The starting design is a 123-residue nanobody modelled against a domain of human spectrin beta chain, non-erythrocytic 5 (SPTBN5). Its CDR2 loop runs along a target strand, with CDR1 and CDR3 resting on nearby surfaces. Every structure and binding outcome here is computed, and none is measured.

Starting design: DVQLVESGGGLVQPGGSLRLSCAASGFQFHTYAVGWFRQAPGKEREFIGGISFRGGTFYYAVSVKGRFTISRDNSKNTLYLQMNSLRPEDTAVYYCAAKSGFSWDLPSDYDYWGQGTLVTVSS

Target: TPTMEGSLEFKQHLLPGGRQPSSSSWDSCRGNLQGSSLSLFLDERMAAEKVASIALLDLTGARCERLRGRHGRKHTFSLRLTSGAEILFAAPSEEQAESWWRALGSTAA

The predicted pose of the binder on its target:
């Protein structure tokens, strides 16, 4: 499974158990895919130092889907975890969104 | 040492308001999601709501939605719970808790816990 890294925006669409949050908005992060784990960091410096991740997501059994510009962003994909949580991601470009989608899809399978 | 310290509990009449604070130290508060739980005598701890690391995502349990507001001030390492329209059934010990990641609804998901502050709603 290839290592992938880059800037992303994310939004928690569903909480565990498929429960909707009372409110959710887009936020910025730096994503780092290693093996079957996706780590999210506040920014590039924290990602480089691997310090204080804001989330560590186990991709085992997860489902990744391209959304093609839904939810107020253009270059989007979703990640549905086995817990029922669903996180939406947006990349800076269509090319990067496609790359993330392919990398996450091959890891989650 | 990691600490979460709740304050602001007390006795209040039905229909009244209270504001709880949770002061955090010993960890990077701004990278953690935080939640409020409560435990009434003889009952299990109940998740009442949570807020993400920058406040962009939040959730309230049905029992408190519209009456309670969770907020955080990362520059002061503090989590708040504004409680309005209080009812006798809100009587409980209130706990703040912190975790990394996106899971909010289970006590086992939280890394750090406060000692609790008692809220009594009685006439």
């Amino acid at each position: 499974t290839p290592t992938m890294e880059g800037s992303l925006e994310f939004k928690q669409h569903l909480l565990p158990g498929g429960r909707q949050p009372s409110s959710s908005s887009w936020d910025s992060c730096r994503g780092n895919l290693q093996g079957s784990s996706l780590s999210l960091f506040l920014d590039e410096r924290m990602a480089a130092e691997k310090v204080a991740s804001i989330a560590l997501l186990d991709l085992t059994g997860a489902r990744c889907e391209r959304l093609r510009g839904r939810h107020g962003r253009k270059h989007t994909f979703s990640l549905r975890l086995t817990s029922g949580a669903e996180i939406l991601f947006a990349a800076p470009s269509e090319e990067q969104a496609e790359s993330w989608w392919r990398a996450l899809g091959s890891t989650a399978a | 040492d990691v600490q979460l310290v709740e304050s602001g509990g007390g006795l209040v009449q039905p229909g009244g308001s209270l504001r709880l604070s949770c002061a955090a130290s010993g960890f990077q508060f701004h990278t953690y999601a935080v939640g409020w739980f409560r435990q009434a005598p003889g009952k299990e701890r109940e998740f009442i709501g949570g807020i993400s690391f920058r406040g962009g995502t939040f959730y309230y349990a049905v029992s408190v939605k519209g009456r309670f507001t969770i907020s955080r001030d990362n520059s002061k390492n503090t989590l708040y719970l504004q409680m309005n329209s209080l009812r006798p059934e809100d009587t409980a010990v209130y706990y703040c808790a912190a975790k990394s990641g996106f899971s909010w609804d289970l006590p086992s998901d939280y890394d750090y816990w406060g000692q609790g502050t008692l809220v009594t709603v009685s006439s």

Numbering is sequential along each chain, without an antibody scheme. The binder's Gly56 and Phe58 form backbone hydrogen bonds with target Ser22, Ser23 and Ser25. Its Arg54 and Asp105 make salt bridges with target Asp27 and Arg19, respectively. Each design is made from the best so far, the incumbent, and compared with it.

Q: Binder Thr57, in CDR2, touches target Pro21 and hydrogen-bonds to Ser24. Does mutating threonine 57 to histidine help or harm binding?

A: It greatly harms predicted binding, and the incumbent stays. The binder cannot be placed reliably, so there are no new contacts to read. A bulky ring probably cannot replace a small hydroxyl-bearing side chain so close to the paired strands.

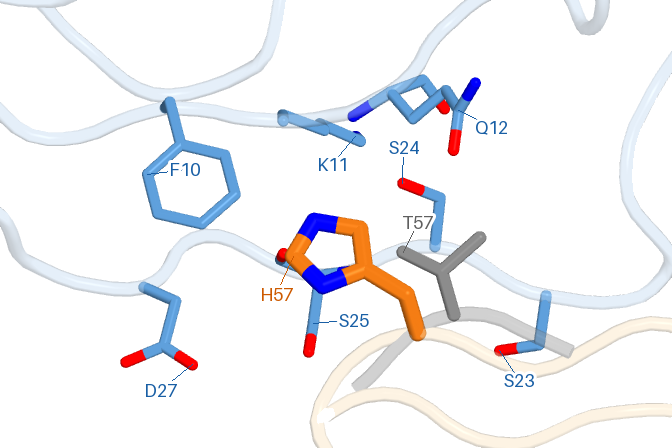
Threonine 57 to histidine near target Ser23, Ser24 and Ser25, with the old side chain gray, the new one orange and target residues blue. In every panel, a dashed line is a polar contact in that particular model; only those that persist from model to model count as bonds in the text.

Q: Binder Thr31 meets target Leu42, Ala52 and Ile54, while binder Ser100 grazes Ser53 and Ile54. Are threonine 31 to tyrosine and serine 100 to asparagine a help, a hindrance or neither?

A: Neither, really, in the prediction, and both are dropped. Tyr31 trades target Ala52 for Met46, and Asn100 remains peripheral. Elsewhere, new hydrogen bonds to the backbone of target Leu42 and Ala55 may be offset by lost packing against Phe10, Arg19 and Pro21.

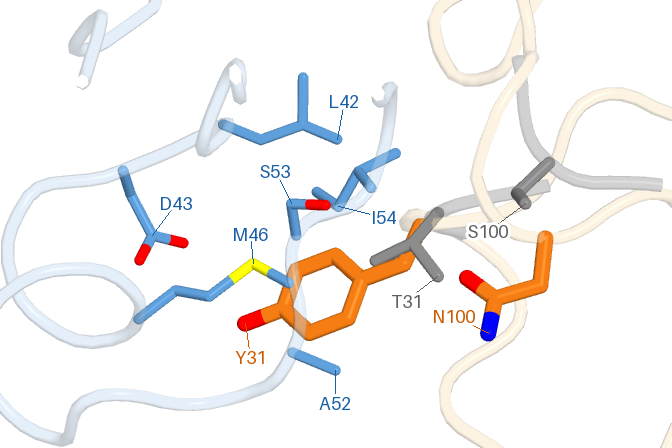
Threonine 31 to tyrosine and serine 100 to asparagine, with target Leu42, Met46, Ala52 and Ile54.

Q: Binder Gln28 only brushes target Val51 and Ala52, and binder Ser100 is just as marginal. With glutamine 28 to methionine and serine 100 to threonine, is binding tighter or looser?

A: Tighter, as modelled, and this becomes the incumbent. Met28 lies against target Met46 and Ala52, Thr100 meets Ile54, and binder Trp104 gains a hydrogen bond to Gln12. Added nonpolar surface plausibly suits these hydrophobic neighbours, though neither mutation can be credited alone.

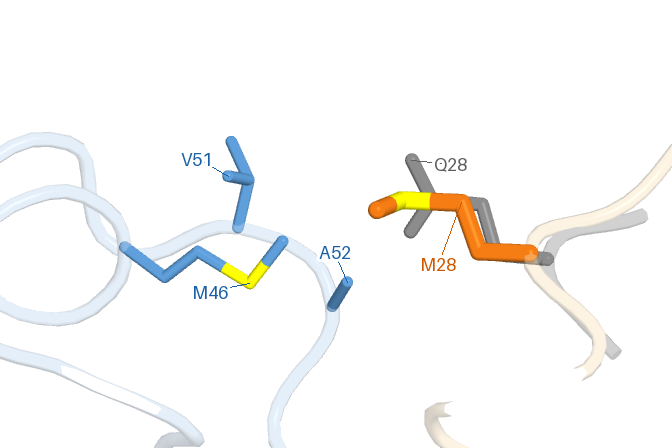
Glutamine 28 to methionine, with target Met46, Val51 and Ala52.

Q: Binder Met28 now covers target Met46 and Ala52, while binder Thr57 holds Pro21 and Ser24. Do methionine 28 to glutamine and threonine 57 to valine help or harm?

A: They harm predicted binding severely, leave no trustworthy placement and are discarded. The starting design docks with Gln28, so suspicion falls on Val57, which keeps threonine's shape but lacks its hydroxyl. That remains an inference.

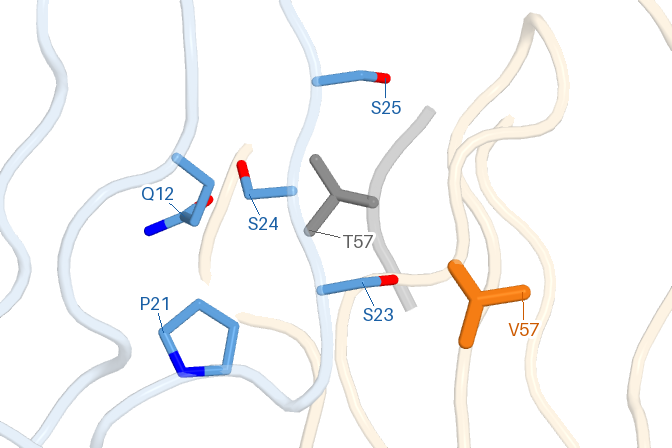
Threonine 57 to valine, with target Pro21, Ser23 and Ser24.

Q: Binder Phe53 nestles among target Phe10, Asp27, Leu42 and Ile54, and binder Trp104 engages Gln12 and Leu15. What is the verdict on phenylalanine 53 to lysine with tryptophan 104 to valine?

A: A large predicted hindrance, so the incumbent stands. No dependable complex emerges. Lysine would bring charge to a mostly nonpolar patch, and valine cannot donate tryptophan's side-chain hydrogen bond. Either could be responsible.

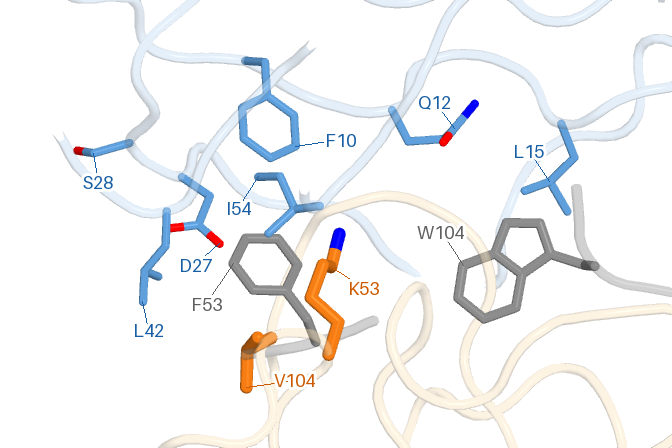
Phenylalanine 53 to lysine and tryptophan 104 to valine, with target Phe10, Gln12, Leu15 and Ile54.

Q: Starting from those same contacts, does phenylalanine 53 to tyrosine with tryptophan 104 to valine bind more tightly or more loosely?

A: Far more loosely, by prediction, and the pair is dropped. The binder's position is again uncertain. Keeping an aromatic ring at 53 is not enough here, which may reflect the missing tryptophan, a poorly accommodated tyrosine hydroxyl, or both.

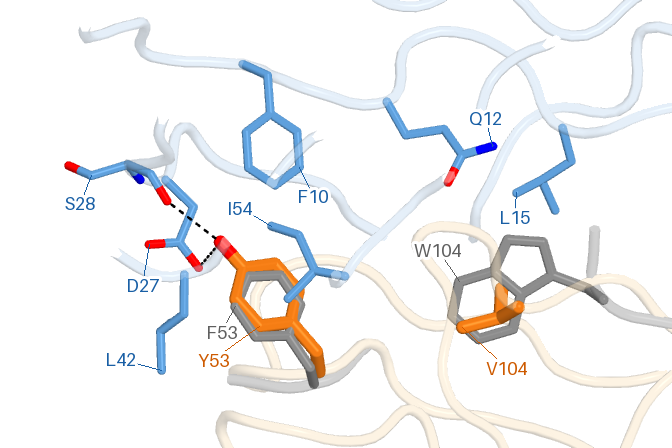
Phenylalanine 53 to tyrosine and tryptophan 104 to valine, with target Phe10, Gln12, Leu15 and Asp27.

Q: The incumbent still sets Phe53 against the target's Phe10 patch and Trp104 against Gln12 and Leu15. Do phenylalanine 53 to lysine and tryptophan 104 to serine help or harm?

A: They do great harm to computed binding, and neither is kept. With a small polar residue at 104, the complex is no better defined than with valine. Losing both aromatic surfaces probably costs too much, but their shares cannot be separated.

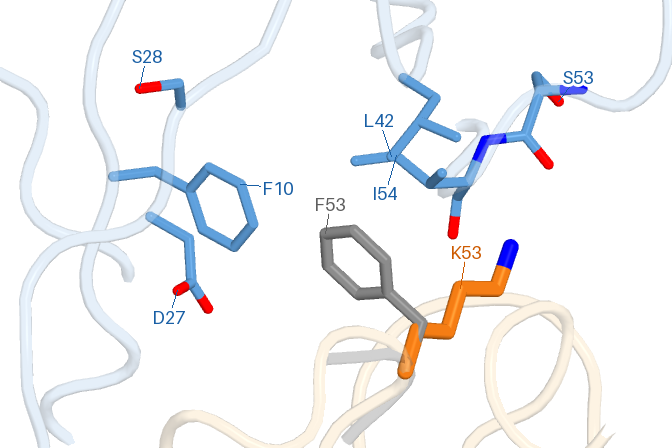
Phenylalanine 53 to lysine, with target Phe10, Asp27, Leu42 and Ile54.

Q: Binder Thr31 and Phe53 both touch target Leu42 and Ile54, among other neighbours. Are threonine 31 to serine and phenylalanine 53 to tryptophan a help, a hindrance or neither?

A: A slight predicted help, and both are carried forward. Ser31 touches target Ala52 and hydrogen-bonds to its backbone. Trp53 keeps target Phe10 and Ile54 but gives up Asp27 and Leu42. Binder His30 now reaches Met46, and binder Arg54 bonds to the Leu42 backbone. The new hydrogen bonds may narrowly outweigh the lost packing.

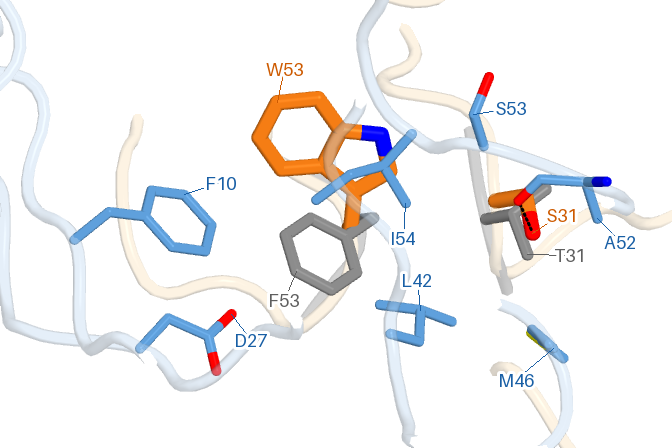
Threonine 31 to serine and phenylalanine 53 to tryptophan, with target Phe10, Leu42, Ala52 and Ile54.

Q: Binder Phe58 lies over target Ser22 and Ser23 and pairs with their backbone. Does phenylalanine 58 to serine tighten or loosen binding?

A: Neither; it is expected to bind about as well, and Phe58 stays. Ser58 loses the packing but keeps the backbone hydrogen bonds, while binder Thr57 sits less closely against Ser24. The main chain seems to do the work at 58.

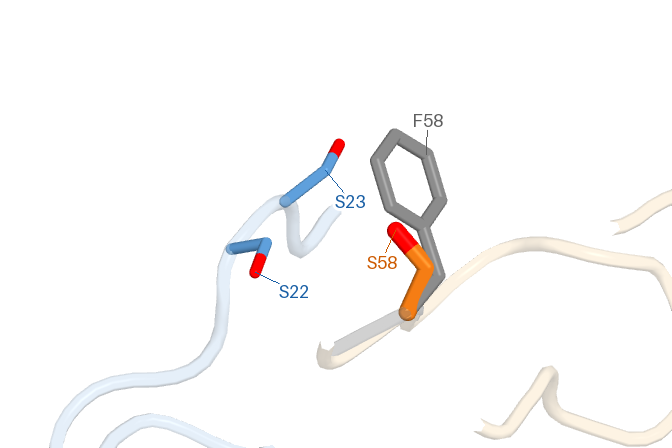
Phenylalanine 58 to serine, with target Ser22 and Ser23.

Q: Binder Phe102, in CDR3, sits in a pocket of target Phe10, Gln12, Leu40, Ala55, Leu57 and Ile87. Does phenylalanine 102 to serine help or harm?

A: It sharply harms predicted binding, and Phe102 is retained. The design finds no convincing position on the target. Serine is presumably too small and polar to fill this largely hydrophobic pocket, which marks the ring as a likely anchor.

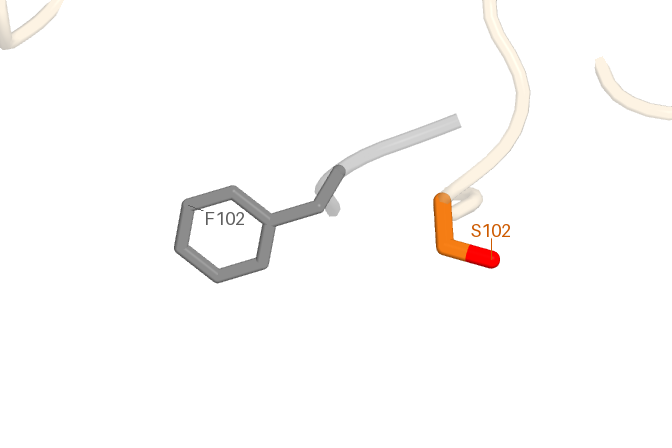
Phenylalanine 102 to serine, with the old binder laid onto the new pose and no target residue near enough to draw.

Q: Binder His30, in CDR1, leans on target Leu42 and Met46. What is the verdict on histidine 30 to valine?

A: Neither help nor hindrance, as modelled, so His30 stays. Val30 keeps target Leu42 but loses Met46, and binder Arg54 loses its bond to the Leu42 backbone. Those interactions appear dispensable.

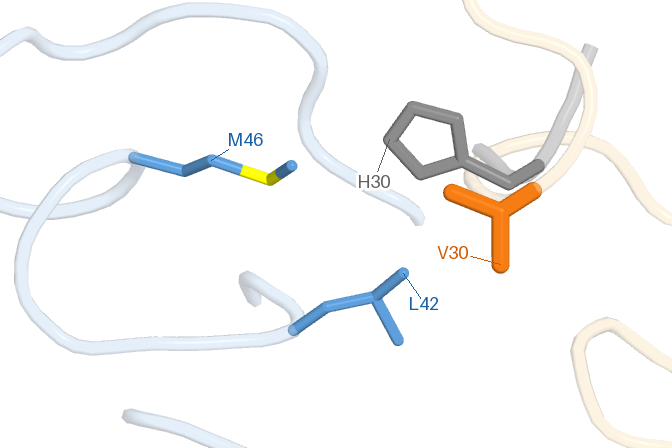
Histidine 30 to valine, with target Leu42 and Met46.

Q: From the same spot beside target Leu42 and Met46, does histidine 30 to arginine bind more tightly or more loosely?

A: More tightly in the prediction, making it the incumbent. Arg30 keeps target Leu42, loses Met46 and comes near target Arg45, a like charge that would ordinarily repel it. The contacts do not explain the gain.

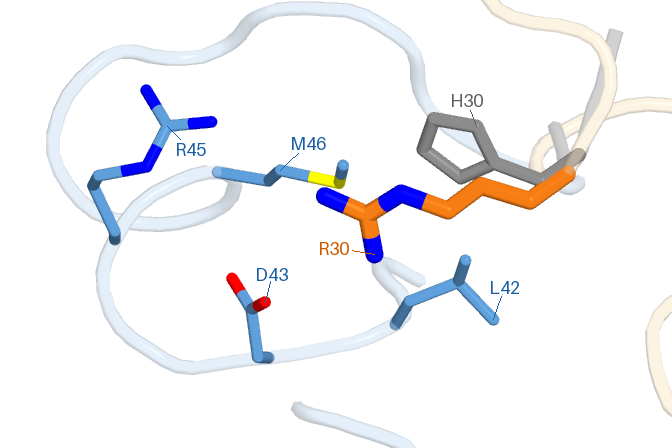
Histidine 30 to arginine, with target Leu42, Asp43, Arg45 and Met46.

Q: In this incumbent, Met28 touches target Met46, while Tyr59 rests on target Leu15 and Pro21 and hydrogen-bonds to Arg19. Do methionine 28 to phenylalanine and tyrosine 59 to valine help or harm?

A: They help predicted binding, and both are kept. Phe28 meets target Ala52 instead, Val59 retains only Leu15, and binder Thr57 loses packing against Ser24 while keeping its hydrogen bond. These sparser contacts do not account for the result. Valine's preference for strands might contribute, but neither mutation is tested alone.

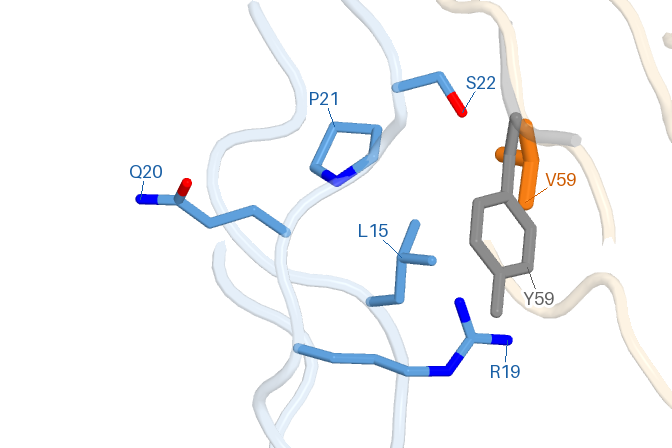
Tyrosine 59 to valine, with target Leu15, Arg19 and Pro21.

Q: Binder Thr57 still engages target Pro21 and Ser24, and binder Phe102 fills its hydrophobic pocket. Are threonine 57 to asparagine and phenylalanine 102 to tryptophan a help, a hindrance or neither?

A: A major predicted hindrance, and the incumbent holds. The complex is too uncertain to interpret. Tryptophan may overfill the pocket, asparagine may miss threonine's hydrogen-bond geometry, or both may apply.

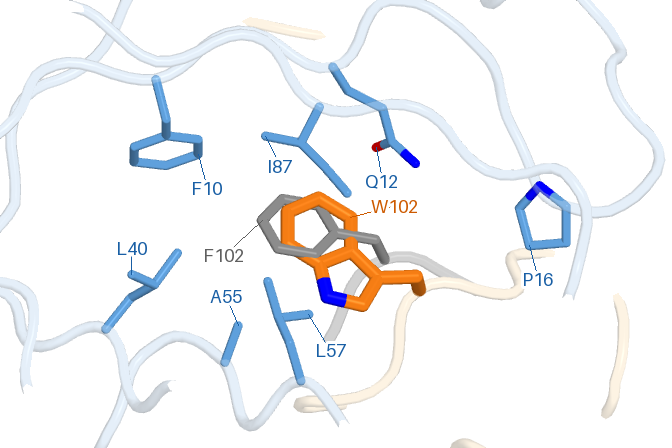
Phenylalanine 102 to tryptophan, with target Phe10, Leu40, Ala55, Leu57 and Ile87.

The best design overall carries Phe28, Arg30, Ser31, Trp53, Val59 and Thr100. It is predicted to bind far better than the start, with a confidently modelled interface.

Its sequence: DVQLVESGGGLVQPGGSLRLSCAASGFFFRSYAVGWFRQAPGKEREFIGGISWRGGTFVYAVSVKGRFTISRDNSKNTLYLQMNSLRPEDTAVYYCAAKTGFSWDLPSDYDYWGQGTLVTVSS

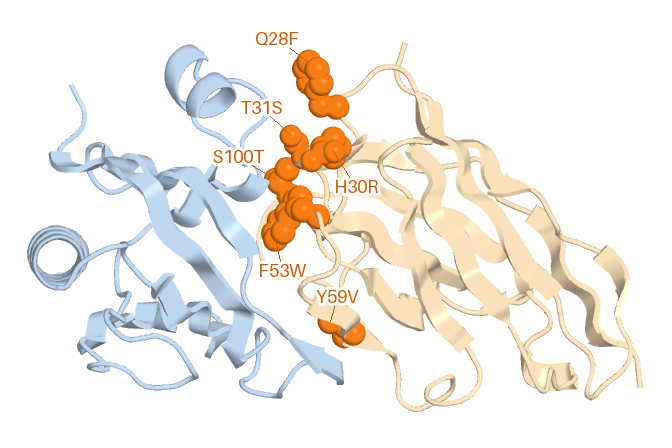
The whole final complex, with the target pale blue, the binder pale orange and side chains that differ from the start as orange spheres.

The predictions favor a binder that pairs its CDR2 backbone with target Ser22 to Ser25 and fills the hydrophobic pocket with Phe102. They favor threonine at 57, apparently for its small size and hydrogen bond to target Ser24. Every well-placed design also has phenylalanine or tryptophan at 53 against target Phe10 and Ile54, along with Trp104, although the separate importance of those two positions is unresolved. The binder's Arg54 and Asp105 salt bridges remain in the best design but are never tested.

The room for gains lies around this core. In paired mutations, the predictions favor a nonpolar residue at binder position 28, serine at 31, valine at 59 and threonine at 100. Arginine at 30 is favored on its own, and position 58 tolerates losing its ring. They argue against replacing Thr57, shrinking Phe102 to a polar residue, or combining lysine or tyrosine at 53 with the loss of Trp104.